The target is a YbaB/EbfC family DNA-binding protein from Streptomyces, possibly just one domain of it. The site is a largely hydrophobic patch where an exposed strand edge runs beside helices, with basic side chains around its rim.

Target sequence: MVQLEQAREQAHRTQQALAEVSATATSRDRMVSATVDAQGAVTGLKFHSTRYRSMAAAELSAALLDTIRQAQDEATAQVSQLLQPVMPGGLDLGDALGGRGDLSEMLDAFTHGSLPGQRG

Starting binder, an 83-residue minibinder: SREELIARAEELVDEIMDLLFEFVDEGGGEIDDQELLQVFLYASPVYEYVLENDDIDEEELAREIEKAEEAVEEFKRRYRARQ

Predicted structure:
Amino acid sequence: MVQLEQAREQAHRTQQALAEVSATATSRDRMVSATVDAQGAVTGLKFHSTRYRSMAAAELSAALLDTIRQAQDEATAQVSQLLQPVMPGGLDLGDALGGRGDLSEMLDAFTHGSLPGQRG
Amino acid sequence: SREELIARAEELVDEIMDLLFEFVDEGGGEIDDQELLQVFLYASPVYEYVLENDDIDEEELAREIEKAEEAVEEFKRRYRARQ
């Protein structure tokens, strides 16, 4: 009975930690920061100066997209660290995820009770 | 023509960035409107796609640009309804 209670407690803590994932990346020139959640969805942008007003729109857009991608990479790393202790069979989440879309699907499978390796 | 597609995609990026600047001003340097951020992520990469794909089917590029334009117009209509 103790082992079952411990497993339930760990699953609860993991779900809480996943709900709290917030990854932020800052552009190289420190003009903007992007924040994403555990699913890689962008939750905010913050501009640290008015430098963006002097940039061509296409240049600024590319910088924003790049910064968002960096934040998404960090979110993937955080989620992998949180899920790694509960992965059976020693699977490496970094190898299994492969991309941002894979991260969202993995999280959906975990939260809906899908078993690792169940589709073999 | 490819030149017309590039011009449309550039105009779309200009429009999206104008929307972002409006929200930055209203939010004191921050944007947390999820619909705006989703539209930005969906529509803004089209310009880079057009620039990077010199030999891709122009009809396919036109369809992607049109979808992105429609997403921006939908956002603007929904945003106006919030006001």

The binder meets this site with its first two helices and the loop between them. Nothing here has been assayed: the structures and all effects on binding are computed. Each step makes swaps in the binder's parent sequence, meaning the best design so far.

## Step 1: position 30

The swap is glutamate 30 to glutamine, at a loop residue that packs against and salt-bridges target Lys46. Put simply, the binder is predicted to stick far less tightly. No reliable pose emerges. Losing the charge pair may matter in this sequence, though that need not make an acid essential here.

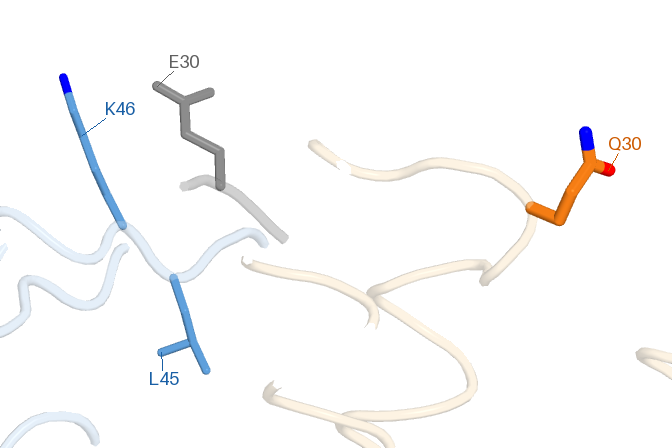
Glutamate 30 to glutamine on the parent's pose near target Leu45 and Lys46, with the old side chain gray, the new one orange and target residues blue. Only one of the repeated predictions is pictured each time, with dashes for its possible hydrogen bonds; some don't hold up in repeat predictions, and the text doesn't count them.

## Step 2: positions 31, 45 and 48

Isoleucine 31 to glutamine comes with proline 45 to isoleucine and glutamate 48 to aspartate. Loop residue Ile31 packs on target Leu45 and hydrogen-bonds to it, backbone to backbone. In helix 2, Pro45 rests on target Leu65, while Glu48 grazes target Ala62 and Leu65.

Predicted recognition is far poorer than the parent's, and the placement is uncertain. A polar amide plausibly suits the leucine badly, but any of the swaps could be responsible.

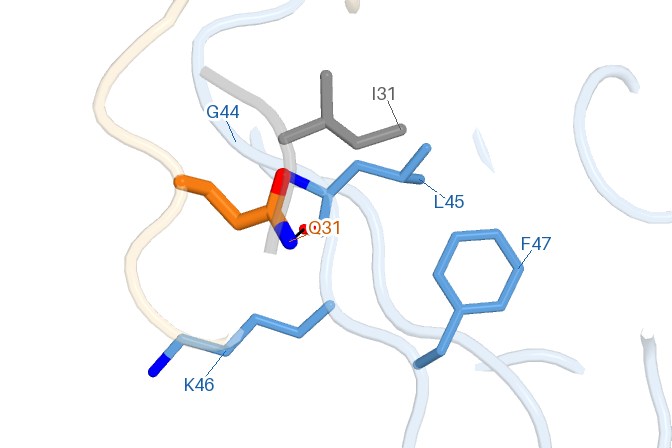
Isoleucine 31 to glutamine beside target Gly44, Leu45, Lys46 and Phe47.

## Step 3: positions 14, 31 and 41

Here we have aspartate 14 to threonine, isoleucine 31 to histidine and leucine 41 to phenylalanine. Asp14, in helix 1, skims target Ala57; Ile31 holds the strand edge; Leu41, in helix 2, packs on target Val42 and Ile68.

The modelled binder appears to bind much less tightly and has no dependable pose. Rings replacing aliphatic side chains may fit poorly.

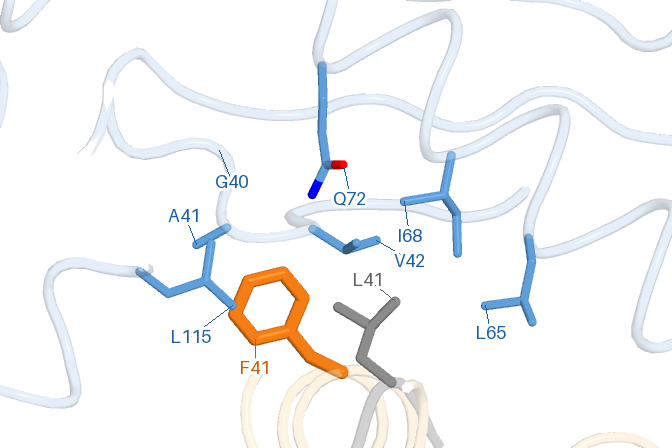
Leucine 41 to phenylalanine near target Val42, Leu65 and Ile68.

## Step 4: positions 31 and 44

Isoleucine 31 to valine shortens the side chain on target Leu45, and serine 44 to glycine removes one that brushes target Ser61 and Leu65. This one is a drop, with far worse predicted binding and no convincing pose. Valine offers less packing surface and glycine tends to loosen helices, so either could contribute.

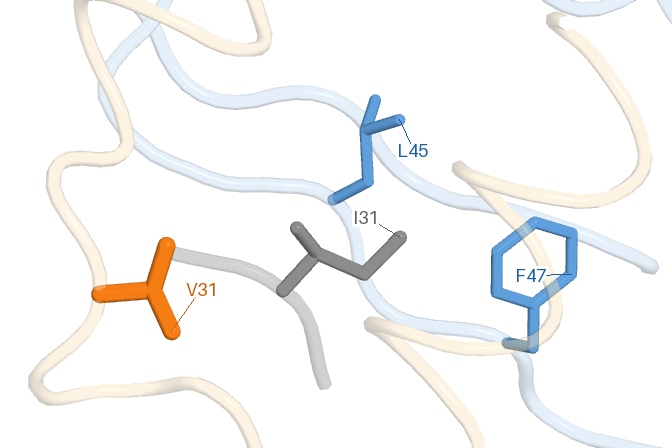
Isoleucine 31 to valine on the parent's pose, with target Leu45 and Phe47.

## Step 5: positions 17, 25 and 37

The swaps are methionine 17 to lysine, aspartate 25 to glutamine and leucine 37 to arginine. In helix 1, Met17 lies on target Ala57, Leu60, Ser61 and Leu64, and Asp25 salt-bridges target Arg53. In helix 2, Leu37 covers target Val42, Thr43 and Leu45.

Computed affinity goes down sharply, leaving the pose unresolved. Putting charges on hydrophobic surface while removing a salt bridge is probably costly.

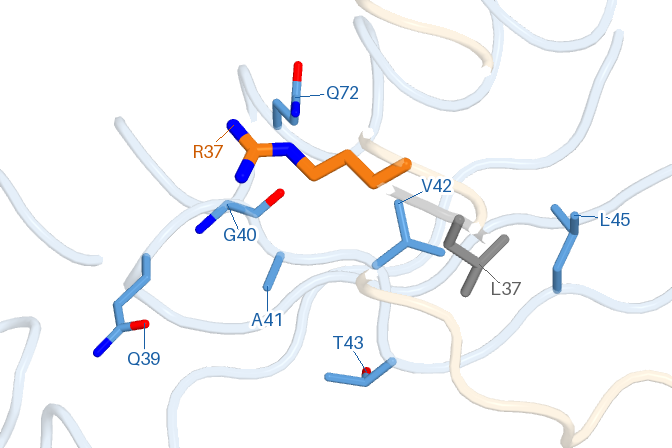
Leucine 37 to arginine near target Val42, Thr43 and Leu45.

## Step 6: positions 31, 37 and 40

This step combines isoleucine 31 to proline, leucine 37 to lysine and phenylalanine 40 to histidine. Ile31 and Leu37 both touch target Leu45, and Phe40 spans target Ser61, Leu64, Leu65 and Ile68.

Modelled with the target, the variant is seemingly a far weaker binder, with no settled position. Proline lacks the backbone NH used in strand pairing, and the other swaps make a greasy face polar; all are plausible causes.

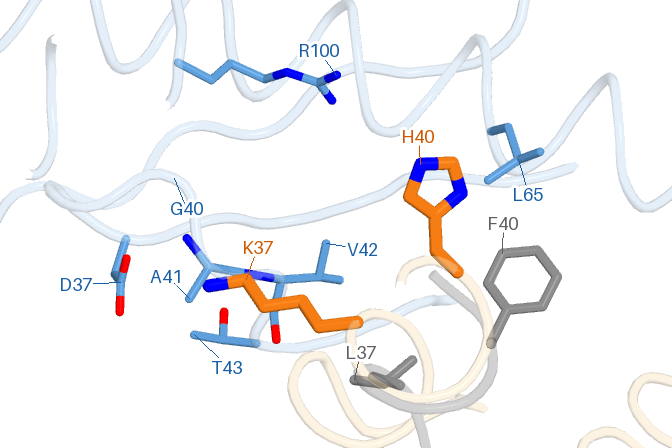
Phenylalanine 40 to histidine and leucine 37 to lysine on the parent's pose, near target Val42, Thr43 and Leu65.

## Step 7: positions 20 and 31

Leucine 20 to methionine changes a helix 1 residue that hardly reaches target Leu64, while isoleucine 31 to histidine changes the partner of target Leu45. In short, the binder is expected to stick far less tightly. It cannot be placed confidently. Histidine is the likelier culprit, since Leu20 contributes so little contact.

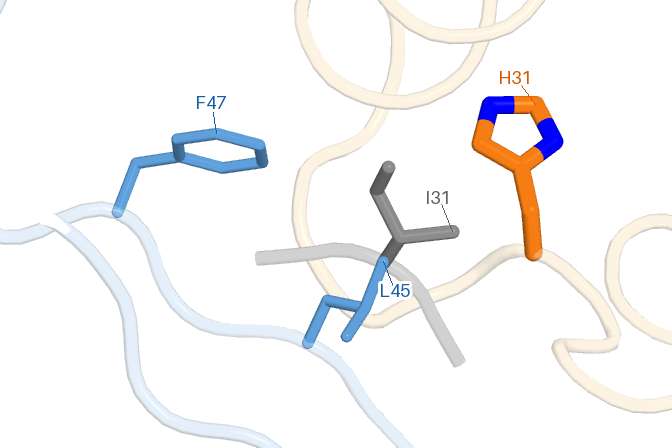
Isoleucine 31 to histidine on the parent's pose, with target Leu45 and Phe47.

## Step 8: position 14

The only swap is aspartate 14 to lysine, at a residue just grazing target Ala57. Predicted recognition improves, and this becomes the parent sequence.

Lys14 also only grazes Ala57, so its own contacts don't explain the gain. Helix 2 shifts its contacts: Ser44 now packs on target Leu65 as Pro45 leaves it, Tyr47 moves from target Ala58 to Ser61, and Gln34 trades its hydrogen bond to target Thr43 for packing. Lysine's greater helix propensity may help.

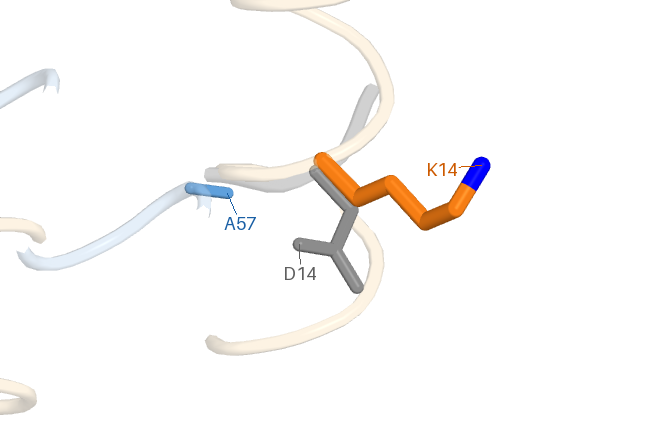
Aspartate 14 to lysine beside target Ala57.

## Step 9: positions 25 and 31

Aspartate 25 to phenylalanine replaces the partner of target Arg53, and isoleucine 31 to glutamine replaces that of target Leu45. The binder appears, by prediction, to bind much less tightly, and no trustworthy pose is found. Losing a charge pair and hydrophobic packing together could explain it.

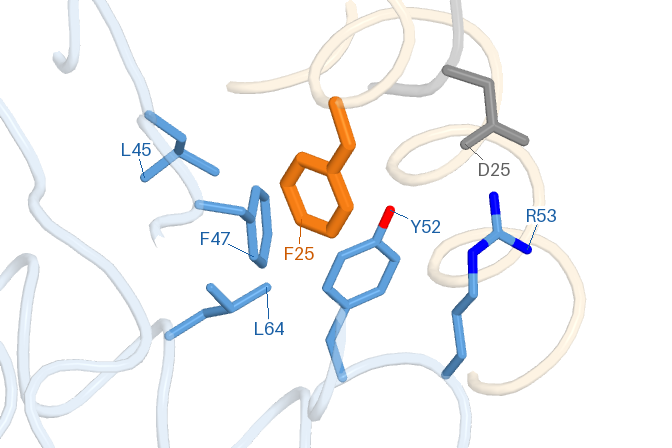
Aspartate 25 to phenylalanine on the parent's pose, near target Phe47, Tyr52 and Arg53.

## Step 10: position 41

Leucine 41 to isoleucine reshapes the side chain lying on target Val42 and Ile68. The prediction is essentially no gain, no loss, so the parent stays. Ile41 touches the same residues, though binder Gln34 slips off target Thr43. This spot seems to accept either aliphatic shape.

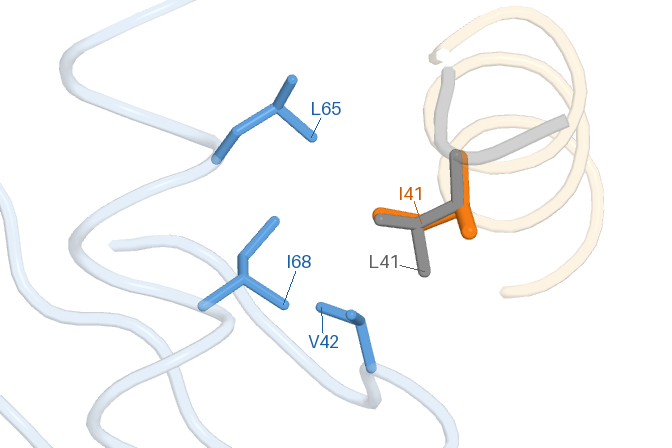
Leucine 41 to isoleucine with target Val42, Leu65 and Ile68.

## Step 11: position 48

Next is glutamate 48 to tryptophan. In the current parent, Glu48 packs on target Leu65 and salt-bridges target Arg69. Predicted affinity falls steeply.

Trp48 settles on target Ala58 and Ala62 instead, and neighbouring contacts shuffle, with Ser44 leaving target Leu65 and Tyr47 leaving target Ser61. A large ring on small alanines apparently cannot replace the charge pair.

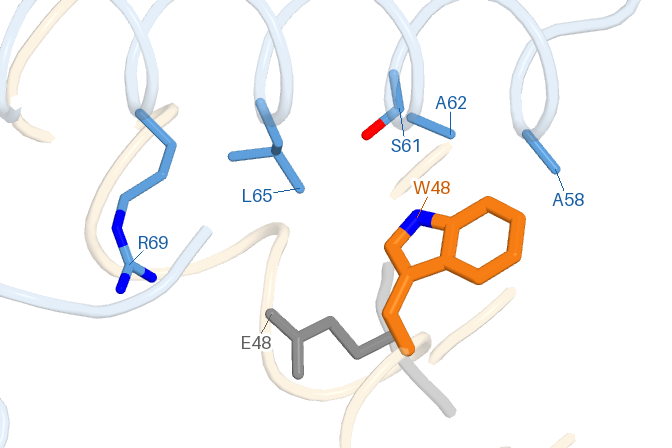
Glutamate 48 to tryptophan among target Ala58, Ala62, Leu65 and Arg69.

## Step 12: positions 25, 31 and 47

The swaps are aspartate 25 to valine, isoleucine 31 to valine and tyrosine 47 to phenylalanine. The old residues contact target Arg53, Leu45 and Ser61, respectively. The modelled variant is seemingly a weaker binder.

Val25 makes no lasting contact, and Val31 keeps the backbone hydrogen bond but loses the packing on target Leu45. Phe47 in the binder adds target Leu65, and Leu20 reaches target Leu45, but such gains presumably fall short of the losses.

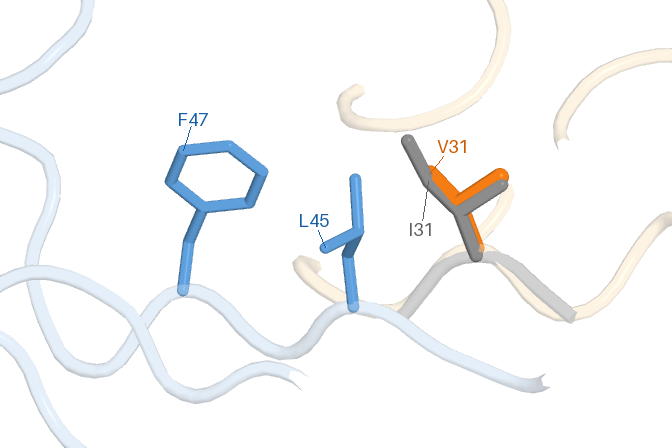
Isoleucine 31 to valine with target Leu45 and Phe47.

## Step 13: positions 17 and 21

Methionine 17 to threonine comes with phenylalanine 21 to histidine. Met17 currently packs on target Ala57, Leu60 and Ser61, and Phe21 on target Tyr52 and Leu60. Put simply, the pair is predicted to make the binder stick more tightly, and both swaps carry forward.

Thr17 keeps Ala57 and Leu60. His21 packs on Tyr52 and hydrogen-bonds to its backbone, and Asp25 gains a hydrogen bond to that tyrosine too. This rim may suit smaller, polar side chains, though neither swap is tested alone.

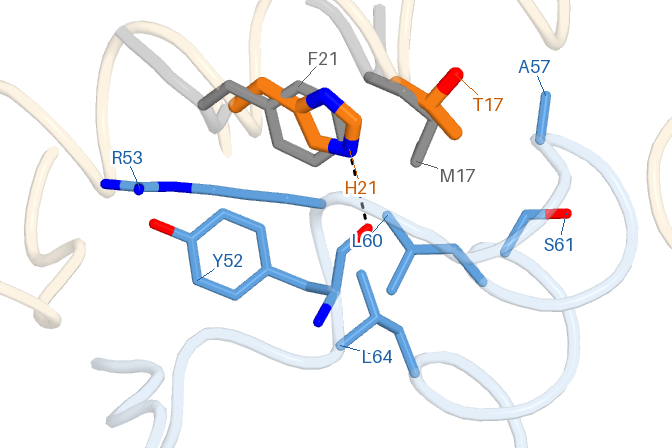
Methionine 17 to threonine and phenylalanine 21 to histidine near target Tyr52, Ala57 and Leu60.

## Step 14: positions 30, 41 and 45

This step makes glutamate 30 to valine, leucine 41 to valine and proline 45 to glutamate. Glu30 by now only packs on target Lys46, Leu41 sits on target Val42 and Ile68, and Pro45 has no steady partner. Computed recognition is better than the parent's, and all three swaps are kept.

Val30 still packs on Lys46, Val41 touches the target only lightly, and Glu45 packs on target Leu65. Binder Ser44 gains a hydrogen bond to target Ser61 and Leu20 meets target Phe47, while His21's backbone bond and some Thr17 and Phe40 packing disappear. Removing proline may regularize helix 2, and valine favors strand geometry more than glutamine does, but the credit cannot be divided.

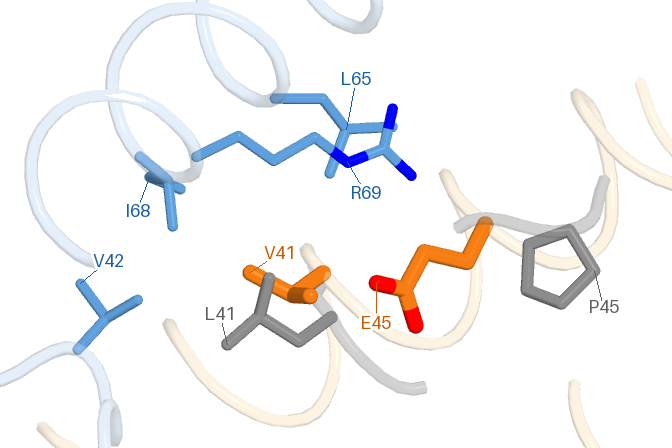
Leucine 41 to valine and proline 45 to glutamate with target Val42, Leu65, Ile68 and Arg69.

## Step 15: position 32

Aspartate 32 to threonine alters a loop residue that skims target Thr43 and Gly44. The modelled binder appears to bind about as tightly, and the swap is not retained. Thr32 merely brushes Thr43, suggesting a peripheral position.

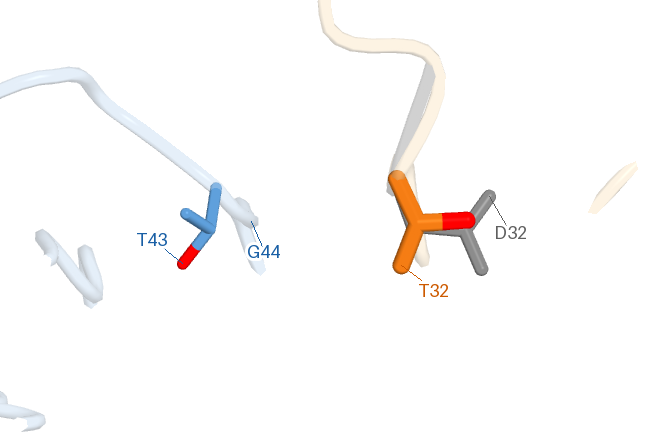
Aspartate 32 to threonine beside target Thr43 and Gly44.

## Step 16: positions 13 and 32

Valine 13 to glutamine changes a helix 1 residue packed on target Ala57, and aspartate 32 to glutamate lengthens the one near target Thr43 and Gly44. Prediction shows no real gain or loss, so the parent stands. Gln13 reaches target Ser61 instead and Glu32 stays marginal, probably an even trade.

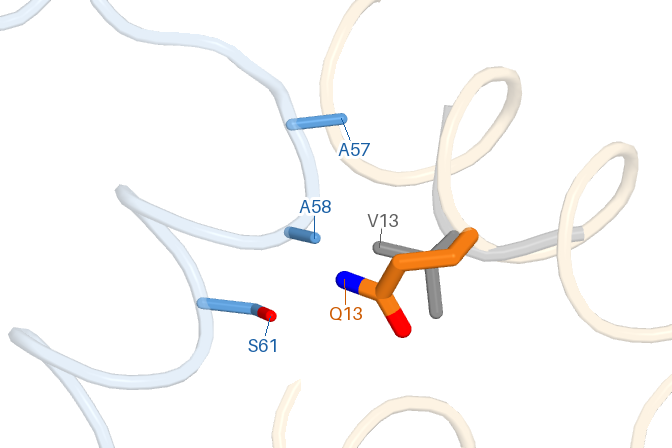
Valine 13 to glutamine with target Ala57, Ala58 and Ser61.

## Step 17: positions 29, 31 and 44

The swaps are glycine 29 to isoleucine, isoleucine 31 to lysine and serine 44 to tyrosine. Gly29 and Ile31 pair their backbones with target Phe47 and Leu45, while Ser44 hydrogen-bonds to target Ser61 and packs on Leu65.

Expected affinity goes down heavily, with no credible pose. A stiffer loop, a charge against leucine or a crowded helix contact could each be responsible.

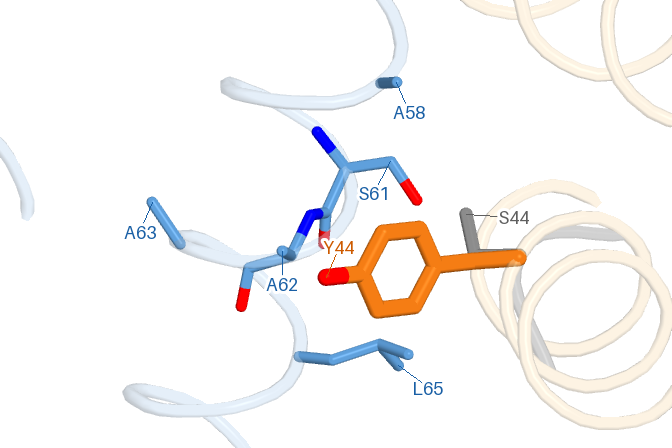
Serine 44 to tyrosine on the parent's pose, near target Ser61, Ala62 and Leu65.

## What this target wants

The best design comes from step 14 and also carries the swaps from steps 8 and 13. It has a confidently modelled interface and is predicted to bind far better than the start.

Final sequence: SREELIARAEELVKEITDLLHEFVDEGGGVIDDQELLQVFVYASEVYEYVLENDDIDEEELAREIEKAEEAVEEFKRRYRARQ

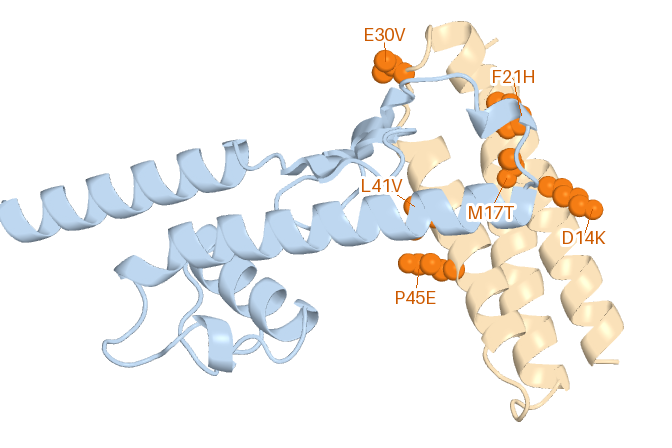
The final complex, with the target pale blue, the binder pale orange and side chains differing from the start as orange spheres.

The predictions favor a loop paired with the target's strand edge: binder Gly29 against Phe47, and Ile31 against Leu45. Every variant replacing Ile31 fares worse, although each carries other swaps too. Beside the loop, they favor hydrophobic Val24 on target Phe47 and Tyr52, Leu37 on the strand and Phe40 on target Leu64, with a modest aliphatic residue at 41.

At the rim, they favor acids at 25 and 48, facing target Arg53 and Arg69; only 48 is tested alone. The best combination also has Lys14 and Thr17 by target Ala57, His21 on target Tyr52, Val30 on target Lys46, small Ser44 bonding to target Ser61, and Glu45 on target Leu65. Positions 13 and 32 look tolerant.

The models argue against polar residues or proline at 31, positive charges at 17 or 37, and bulky rings at 44 or 48. Position 30 calls for care, since glutamine there is predicted to fail badly while valine belongs to the best design.